A two-helix minibinder against a BTB domain-containing protein from Heteroderinae

The surface covered by the binder was made of several short helices and a connecting loop, in the later part of the target's sequence. Much of it was hydrophobic, with charged side chains scattered among the leucines, valines and isoleucines. The target was a BTB domain-containing protein from Heteroderinae, possibly just one domain of it, and the 63-residue binder laid two helices across this patch.

The target sequence: MSKSASSLERMKHLLDTGIGADVHFLVGGGDEKELLPAHKVILMAASDVFAAMFPFDEENAKSAAAGTAKEVKPVEVPDVEAGAFKVMLSFIYADDLSGLNGDNAVVVLYAAKIYEVAGLIKACVDFPIWKLNNVFFALDRARFLEEEVLLLIN

The starting binder: MSKYEILEELRKQIARAEEIKDRLIEAYENEDDPDAEEEIEELEKQANEAFRKIKLLIVEAYS

Predicted structure:
């Protein structure tokens, strides 16, 4: 990719290639787990939750950067769909909402709320869910999140 | 709202959205009827309202 590309295009390139990644997320549950590379400094700029998280992970990242034999453990995120996490990353890196749709707005909202990505929370709340095909998929995801809220109580 | 009250309202709005889905399916089966177009528009508005409430309840649950 040309270095003359816009800054947003260059940020998206970092996300897409994982060049210089210093953290990995193991996202999703069951057979749908995905390992996603990311860049701590970019995440910290967008989210107070990530900013608070990474002082505690710094020692593992230093070991990986030093090329030690020790395994660098990914950050596990089992309750967020990998697709929703990817939409959140695209928003953080490049203000890219192209992956947001009526099928996934509820679970992208969940991810955005967990990591307190305020611009994405607003985008998801304002995103219309009204066409029948979206209602089918959005309902399935809403029922899943109802169970997650139940776990908060219990 | 307490977490318990949020869960009860969330269940209510999910049930409402399920009912709206069923009515949308029926309305689309009768789309030749001119009245079906108005019903579909109203049901779509109601669906968006129900999902907006669901989304706001999720935000509140994790506040």
């Amino acid at each position: 990719m040309s270095k003359s590309a816009s800054s947003l295009e260059r940020m998206k390139h970092l996300l897409d290639t994982g060049i210089g990644a210093d953290v990995h997320f193991l996202v999703g549950g069951g057979d749908e787990k995905e390992l996603l590379p990311a860049h701590k400094v970019i995440l910290m700029a967008a989210s107070d939750v990530f900013a608070a998280m990474f002082p505690f992970d710094e020692e593992n990242a230093k070991s990986a950067a030093a090329g030690t034999a020790k395994e660098v453990k990914p950050v596990e995120v089992p309750d967020v769909e990998a697709g929703a996490f990817k939409v959140m990353l695209s928003f953080i890196y490049a203000d890219d909402l192209s992956g947001l749709n009526g099928d996934n707005a509820v679970v992208v909202l969940y991810a955005a709320k967990i990591y307190e990505v305020a611009g994405l929370i607003k985008a998801c709340v304002d995103f219309p869910i009204w066409k029948l095909n979206n209602v089918f998929f959005a309902l399935d995801r809403a029922r899943f999140l109802e169970e997650e809220v139940l776990l908060l109580i219990n | 709202m307490s977490k318990y009250e949020i869960l009860e309202e969330l269940r209510k709005q999910i049930a409402r959205a399920e009912e709206i889905k069923d009515r949308l399916i029926e309305a689309y089966e009768n789309e030749d009827d001119p009245d079906a177009e108005e019903e579909i528009e109203e049901l779509e508005k109601q669906a968006n309202e129900a999902f907006r409430k669901i989304k706001l309840l999720i935000v509140e649950a994790y506040s």

Every structure and every change in binding described here came from computation, and none was measured. Each trial made one edit to the baseline, meaning the best design up to that point, and was compared with it.

Trial 1. Glycine in place of Ala61 was expected to hurt badly. Near the end of the binder's second helix, the alanine's methyl group had rested on target Val149. With glycine there was no reliable bound structure to inspect. Glycine offers no side chain and tends to loosen a helix, and either effect could have contributed. The starting design remained the baseline.

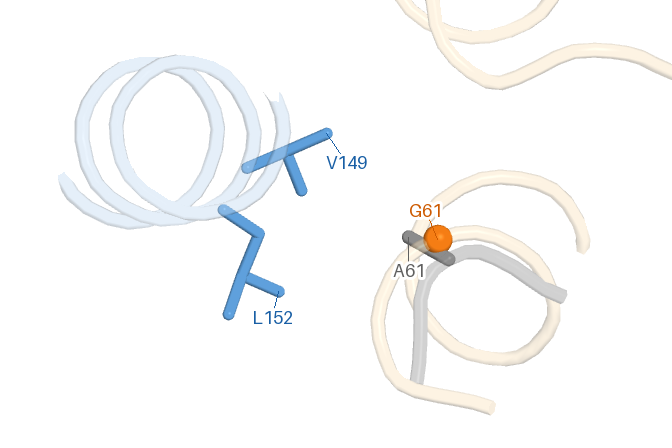
Glycine in place of Ala61 near target Val149 and Leu152, with the old side chain gray, the new residue orange and the target's residues blue. Only one of the repeated predictions is pictured each time, with dashes for its possible hydrogen bonds; the text goes by what most predictions agree on, which may be fewer bonds.

Trial 2. Leucine in place of Phe51 made a poorer predicted binder, and was dropped. From the middle of the second helix, both side chains reached target Ile129, Val135, Ala138 and Leu139. A few contacts formed elsewhere, but binder Leu10 lost target Val149, and binder Asn48 lost its backbone-to-backbone hydrogen bond with target Ile129. Leucine probably filled this hydrophobic hollow less completely than the broad ring did.

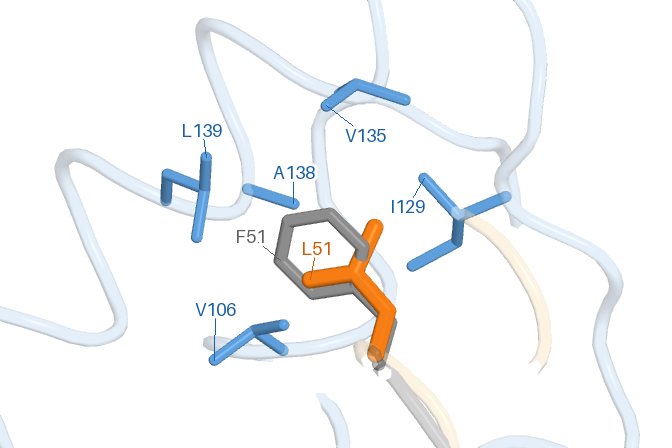
Leucine in place of Phe51, with target Ile129, Val135, Ala138 and Leu139.

Trial 3. With valine in place of Ile58, the design was inferior by the score, so isoleucine stayed. Either residue met target Leu145 from the second helix, and no other contact changed. Valine is one carbon smaller, which suggested a looser fit against the same partner.

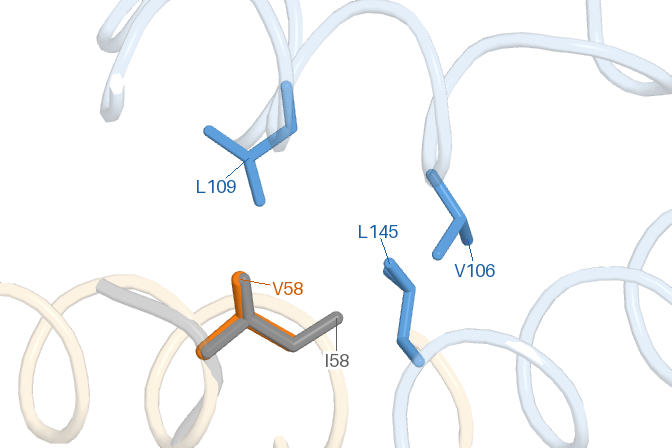
Valine in place of Ile58, with target Val106, Leu109 and Leu145.

Trial 4. Arginine in place of Tyr4 was expected to give a stronger binder, and this design became the baseline. At the start of the first helix, the tyrosine had only grazed target Ile153, whereas arginine lay against it. Arginine's long carbon stem can cover a hydrophobic group while its charged tip stays in water. Still, one contact at the rim was thin evidence for the cause of the gain.

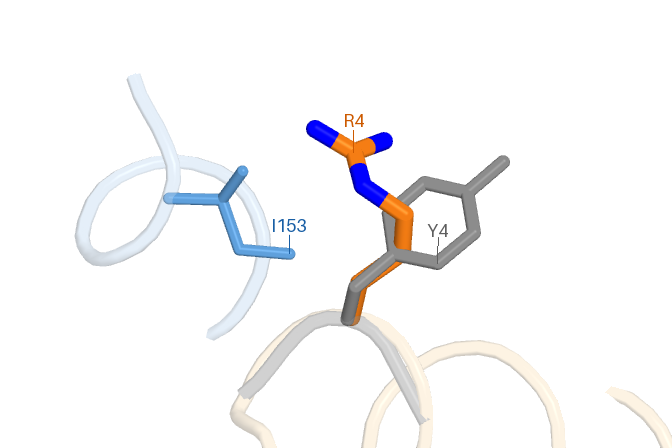
Arginine in place of Tyr4, beside target Ile153.

Trial 5. Lysine in place of Leu7 was expected to hurt, and was not kept. This first-helix leucine had nestled against target Val149, Leu150 and Ile153. Lysine instead touched target Leu151 and hydrogen-bonded to the backbone of Leu150, Leu151 and Ile153. Contacts shifted around it too, with binder Lys3 losing target Leu152 and binder Arg4 losing Ile153. The new hydrogen bonds apparently did not repay the loss of hydrophobic packing.

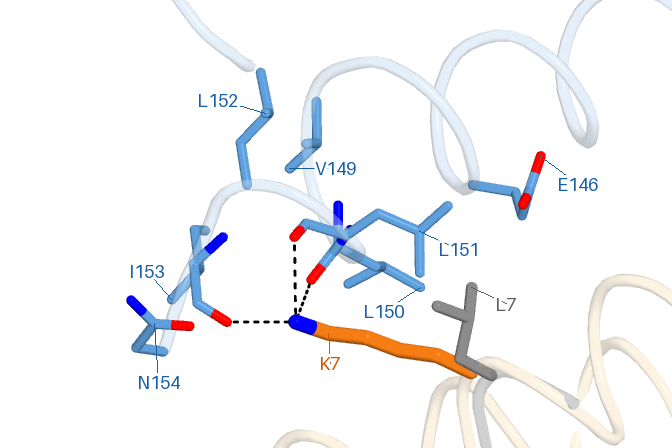
Lysine in place of Leu7, with target residues including Val149, Leu150, Leu151 and Ile153.

Trial 6. Alanine in place of Asn48 produced a much poorer predicted binder and was discarded. On the second helix, the asparagine had leaned on Pro128 in the target's loop and made two kinds of hydrogen bond to the backbone of Ile129, through its side chain and through its own backbone. Alanine kept only the backbone bond. A methyl group seemed too little to hold this part of the loop.

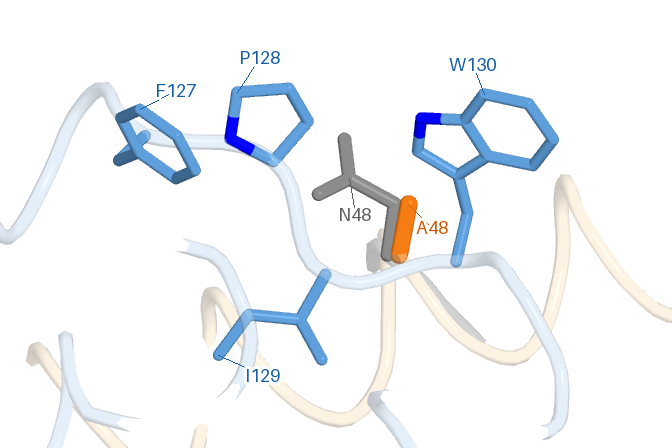
Alanine in place of Asn48, beside the target loop from Phe127 to Trp130.

Trial 7. Glutamine in place of Glu44 was superior by the score, and joined Arg4 in the new baseline. Both residues lay against target Trp130 from the second helix, and the only contact change was that binder Lys55 lost touch with target Ile129. The contacts therefore did not explain the gain. One possibility was that a neutral amide cost less than a charged carboxylate to shield from water beside the ring.

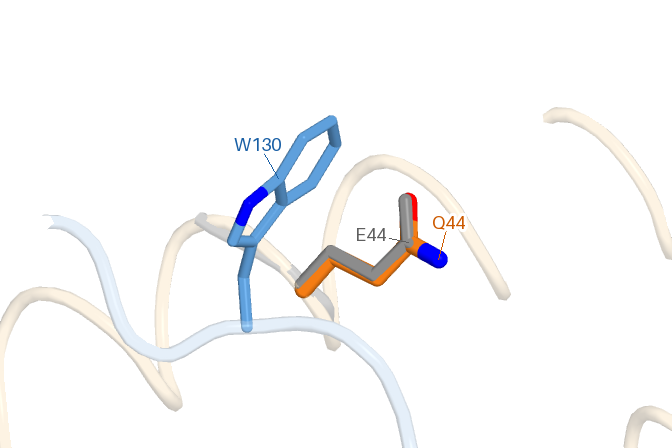
Glutamine in place of Glu44, beside target Trp130.

Trial 8. Serine in place of Asn48 was expected to give a weaker binder, and the baseline stood. Like alanine, serine retained the backbone bond to target Ile129 but lost both the side-chain bond and the contact with Pro128. Binder Arg52 gained some packing on target Val125. Although polar, serine was probably too short to stand in for asparagine.

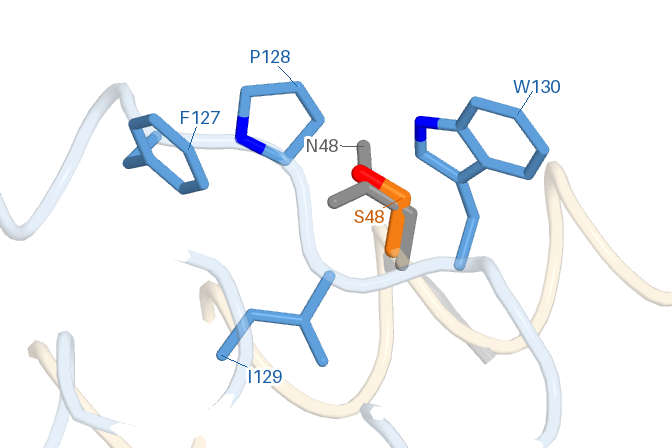
Serine in place of Asn48, with target Phe127, Pro128, Ile129 and Trp130.

Trial 9. Histidine in place of Lys55 was expected to hurt severely, and was rejected. The lysine had stretched from the second helix across target Leu109 and Val125 to hydrogen-bond with the backbone of Cys124, Val125 and Phe127. Where a helix ends, as the target's did here, exposed carbonyl oxygens suit a positive amino group. The variant had no dependable binding arrangement, plausibly because a shorter, mostly neutral ring could not serve those oxygens.

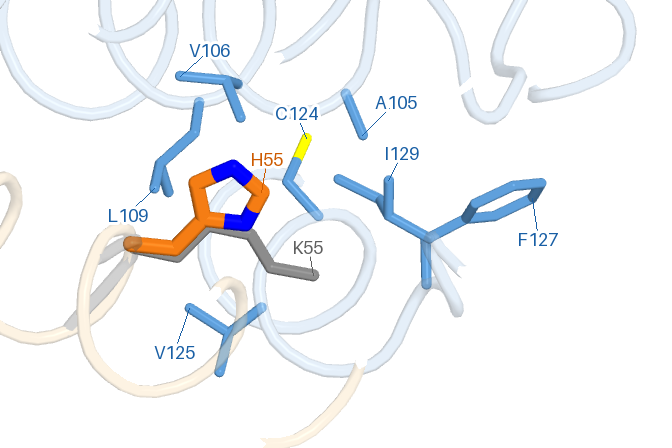
Histidine in place of Lys55, with the variant laid onto the earlier design's pose near target Leu109, Cys124, Val125 and Phe127.

Trial 10. Alanine in place of Glu8 left predicted binding about the same, and the edit was not carried forward. Neither side chain made lasting contact with the target from this spot on the first helix. That fitted a position outside the interface, where the charge mattered little.

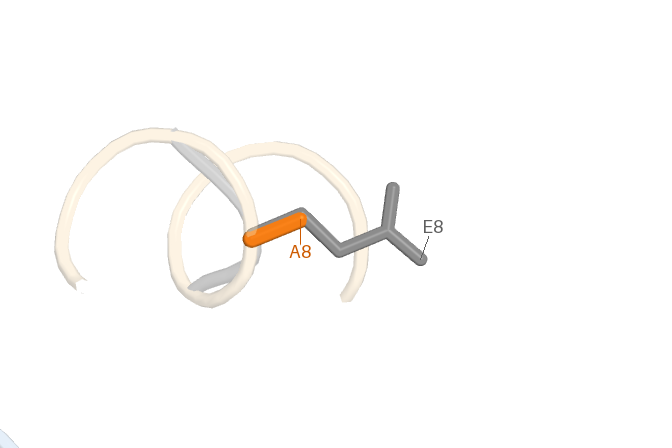
Alanine in place of Glu8, with no target residue close enough to be drawn.

Trial 11. Tyrosine in place of Asn48 was roughly level with the baseline by the score, so asparagine was retained. Tyrosine gave up the side-chain hydrogen bond to target Ile129, but kept the backbone bond and the packing on Pro128. That side-chain bond was evidently not indispensable. Aromatic rings sit well against proline, which may have supplied compensation that alanine and serine could not.

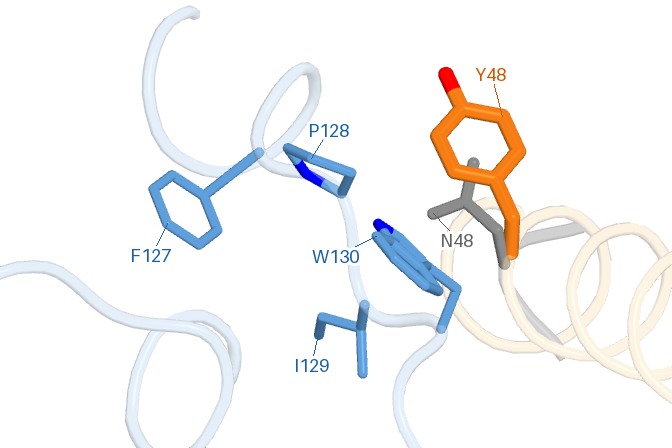
Tyrosine in place of Asn48, with target Phe127, Pro128, Ile129 and Trp130.

Trial 12. Histidine in place of Arg4 was expected neither to help nor to hurt, and arginine stayed. In the current baseline the arginine only brushed target Ile153, while histidine packed against it. Since closer contact brought no benefit, packing on Ile153 was a doubtful explanation for the earlier gain over tyrosine. Nor did the position seem to need a full positive charge.

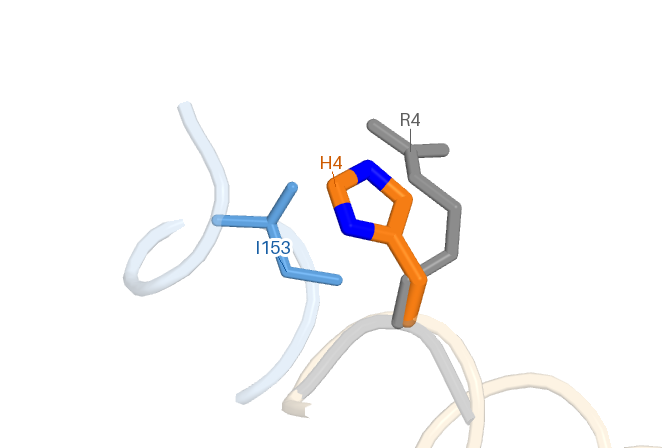
Histidine in place of Arg4, beside target Ile153.

Trial 13. With glutamate in place of Asn48, the design was expected to be a far weaker binder and was set aside. Glutamate still touched target Pro128 and hydrogen-bonded to the backbone of Ile129, but the backbone-to-backbone bond disappeared. Its extra length or negative charge may have disturbed the fit against the loop. Of the residues tried here, only asparagine and tyrosine held both that bond and the proline contact, and they fared best.

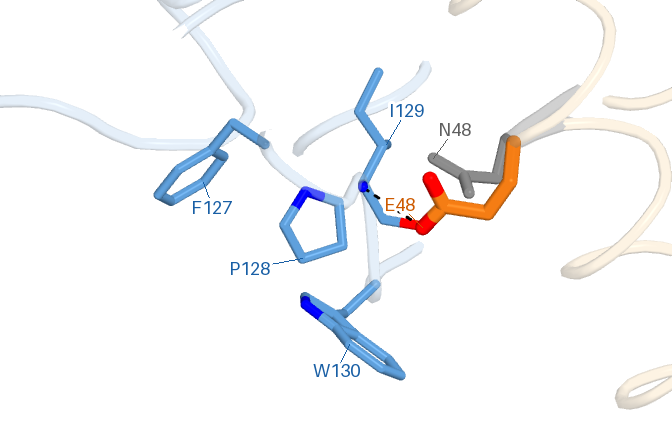
Glutamate in place of Asn48, with target Phe127, Pro128, Ile129 and Trp130.

Trial 14. Isoleucine in place of Phe51 was inferior by the score, leaving the baseline unchanged. It reached target Ile129, Val135 and Ala138 but missed Leu139, which binder Glu18 now touched. Among other shifts, binder Tyr62 lost target Ile114. Together with the leucine result, this suggested that the hollow wanted the size or flat shape of a ring as well as a hydrophobic side chain.

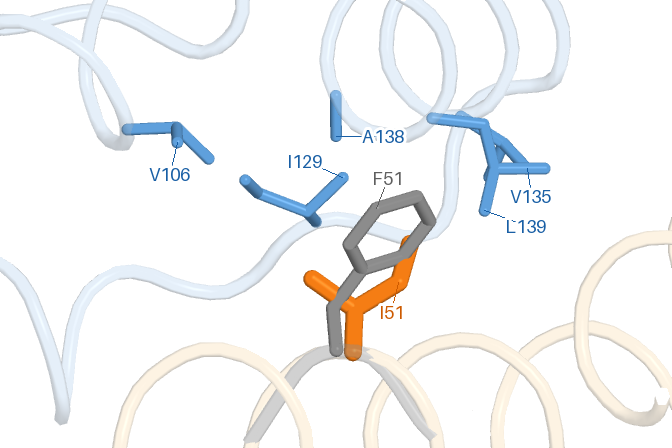
Isoleucine in place of Phe51, with target Ile129, Val135, Ala138 and Leu139.

Trial 15. Tyrosine in place of Val59 made a far poorer predicted binder and went no further. Late in the second helix, valine had fitted against target Leu109 and Lys113. Tyrosine kept Lys113 but traded Leu109 for Ile121, while binder Tyr62 lost target Ile114 and binder Lys55 regained target Ile129. The ring was probably too bulky for the valine's place and unsettled the packing nearby.

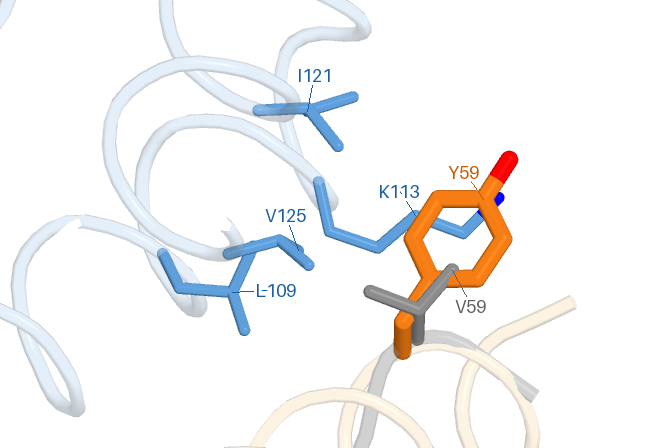
Tyrosine in place of Val59, with target Leu109, Lys113, Ile121 and Val125.

Trial 16. Methionine in place of Lys55 was far inferior by the score, so lysine remained. As with histidine, no trustworthy bound structure emerged. Methionine resembles lysine's long, flexible stem, but its side chain cannot donate hydrogen bonds to the backbone of target Cys124, Val125 and Phe127. The two results together pointed to the charged tip, delivered at the right distance, as the feature that mattered.

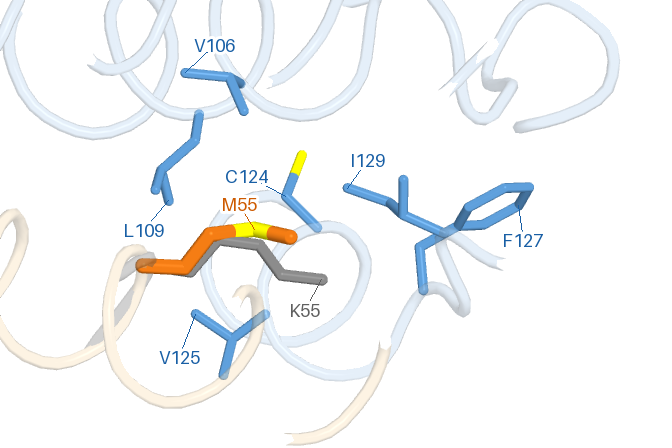
Methionine in place of Lys55, with target residues including Leu109, Cys124, Val125 and Phe127.

Trial 17. Isoleucine in place of Leu24 was expected to give a weaker binder, and was not adopted. Both isomers touched target Leu132 from late in the first helix, so the contacts gave no reason for the difference. Isoleucine branches closer to the backbone, which may have suited the helix or the local fit less well.

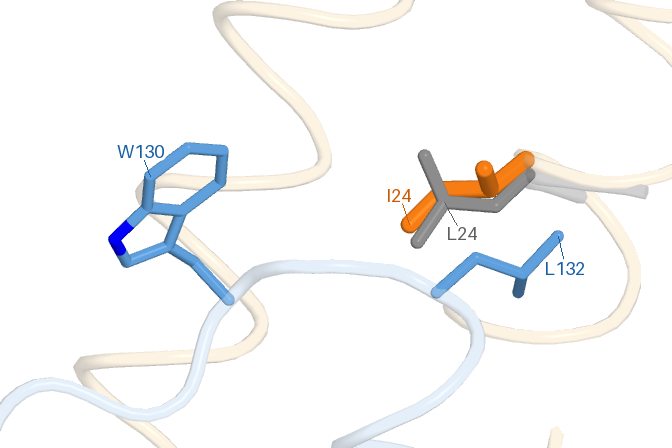
Isoleucine in place of Leu24, with target Trp130 and Leu132.

Trial 18. Aspartate in place of Leu10 was expected to hurt greatly, and the leucine was kept. From the first helix it had packed on target Glu146 and Val149. Aspartate lost that packing and set a negative charge close to that of Glu146. Binder Leu7 picked up Glu146, but binder Lys3, Ile58 and Ala61 lost target Leu152, Leu145 and Val149, respectively. Repulsion and lost hydrophobic cover probably loosened this end of both helices.

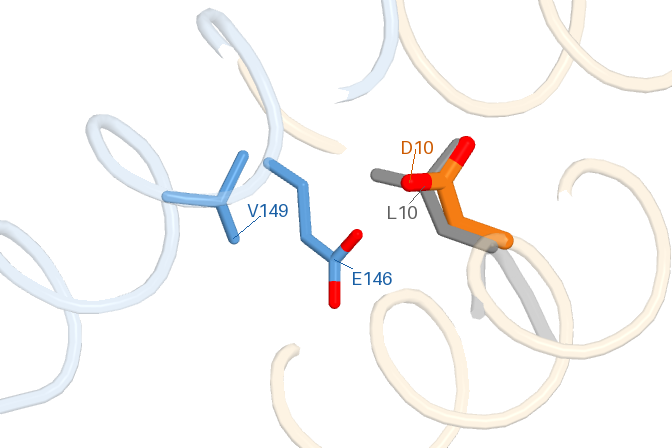
Aspartate in place of Leu10, with target Glu146 and Val149.

Trial 19. Phenylalanine in place of Tyr28 gave an essentially equal predicted binder, and the baseline was left as it was. Near the end of the first helix, either ring rested on target Leu132. The tyrosine's hydroxyl appeared to add little to that contact.

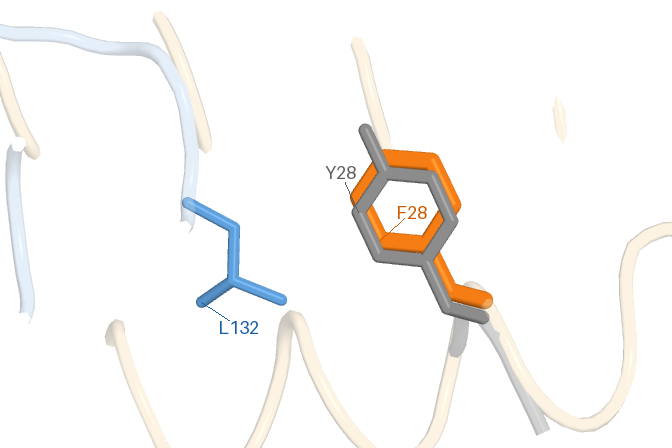
Phenylalanine in place of Tyr28, beside target Leu132.

The best design overall was the one from trial 7, carrying arginine in place of Tyr4 and glutamine in place of Glu44. It was expected to be a much stronger binder than the starting design, and its interface was modelled with confidence.

The final binder: MSKREILEELRKQIARAEEIKDRLIEAYENEDDPDAEEEIEELQKQANEAFRKIKLLIVEAYS

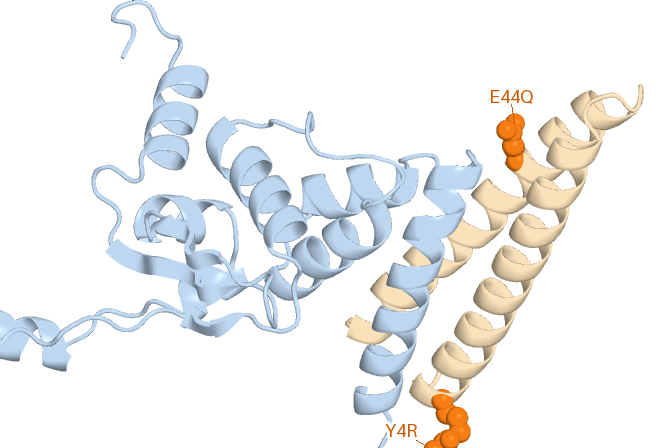
The whole final complex, with the target pale blue, the binder pale orange and the side chains that differ from the start, Arg4 and Gln44, as orange spheres.

For this target, the predictions favored a closely fitted hydrophobic interface with polar anchors at the loop. On the binder's second helix, that meant lysine at position 55 to reach the backbone of target Cys124, Val125 and Phe127, and phenylalanine at 51 to fill the hollow between target Ile129, Val135, Ala138 and Leu139. Position 48 did best with asparagine or tyrosine, covering target Pro128 while preserving the backbone bond to Ile129. Isoleucine at 58, a compact valine at 59 and alanine at 61 suited target Leu145, Leu109 and Val149, respectively.

On the first helix, the predictions favored leucines at 7 and 10 around target Val149, and at 24 against target Leu132. Binder Arg11 and Arg52 formed salt bridges with target Glu146 and Asp126, and binder Ile14 and Tyr62 packed broadly, but none of these was edited, so their importance went untested. The computed gains came at the edges, from arginine at 4, where histidine did about as well, and from neutral glutamine at 44 beside target Trp130. Positions 8 and 28 tolerated the substitutions tried.

The changes that the predictions argued against were removing the lysine at 55, putting charged residues at 7 or 10, and using a tiny or acidic side chain at 48. They also disfavored shrinking 51, 58 or 61, putting isoleucine at 24, and crowding 59 with a large ring.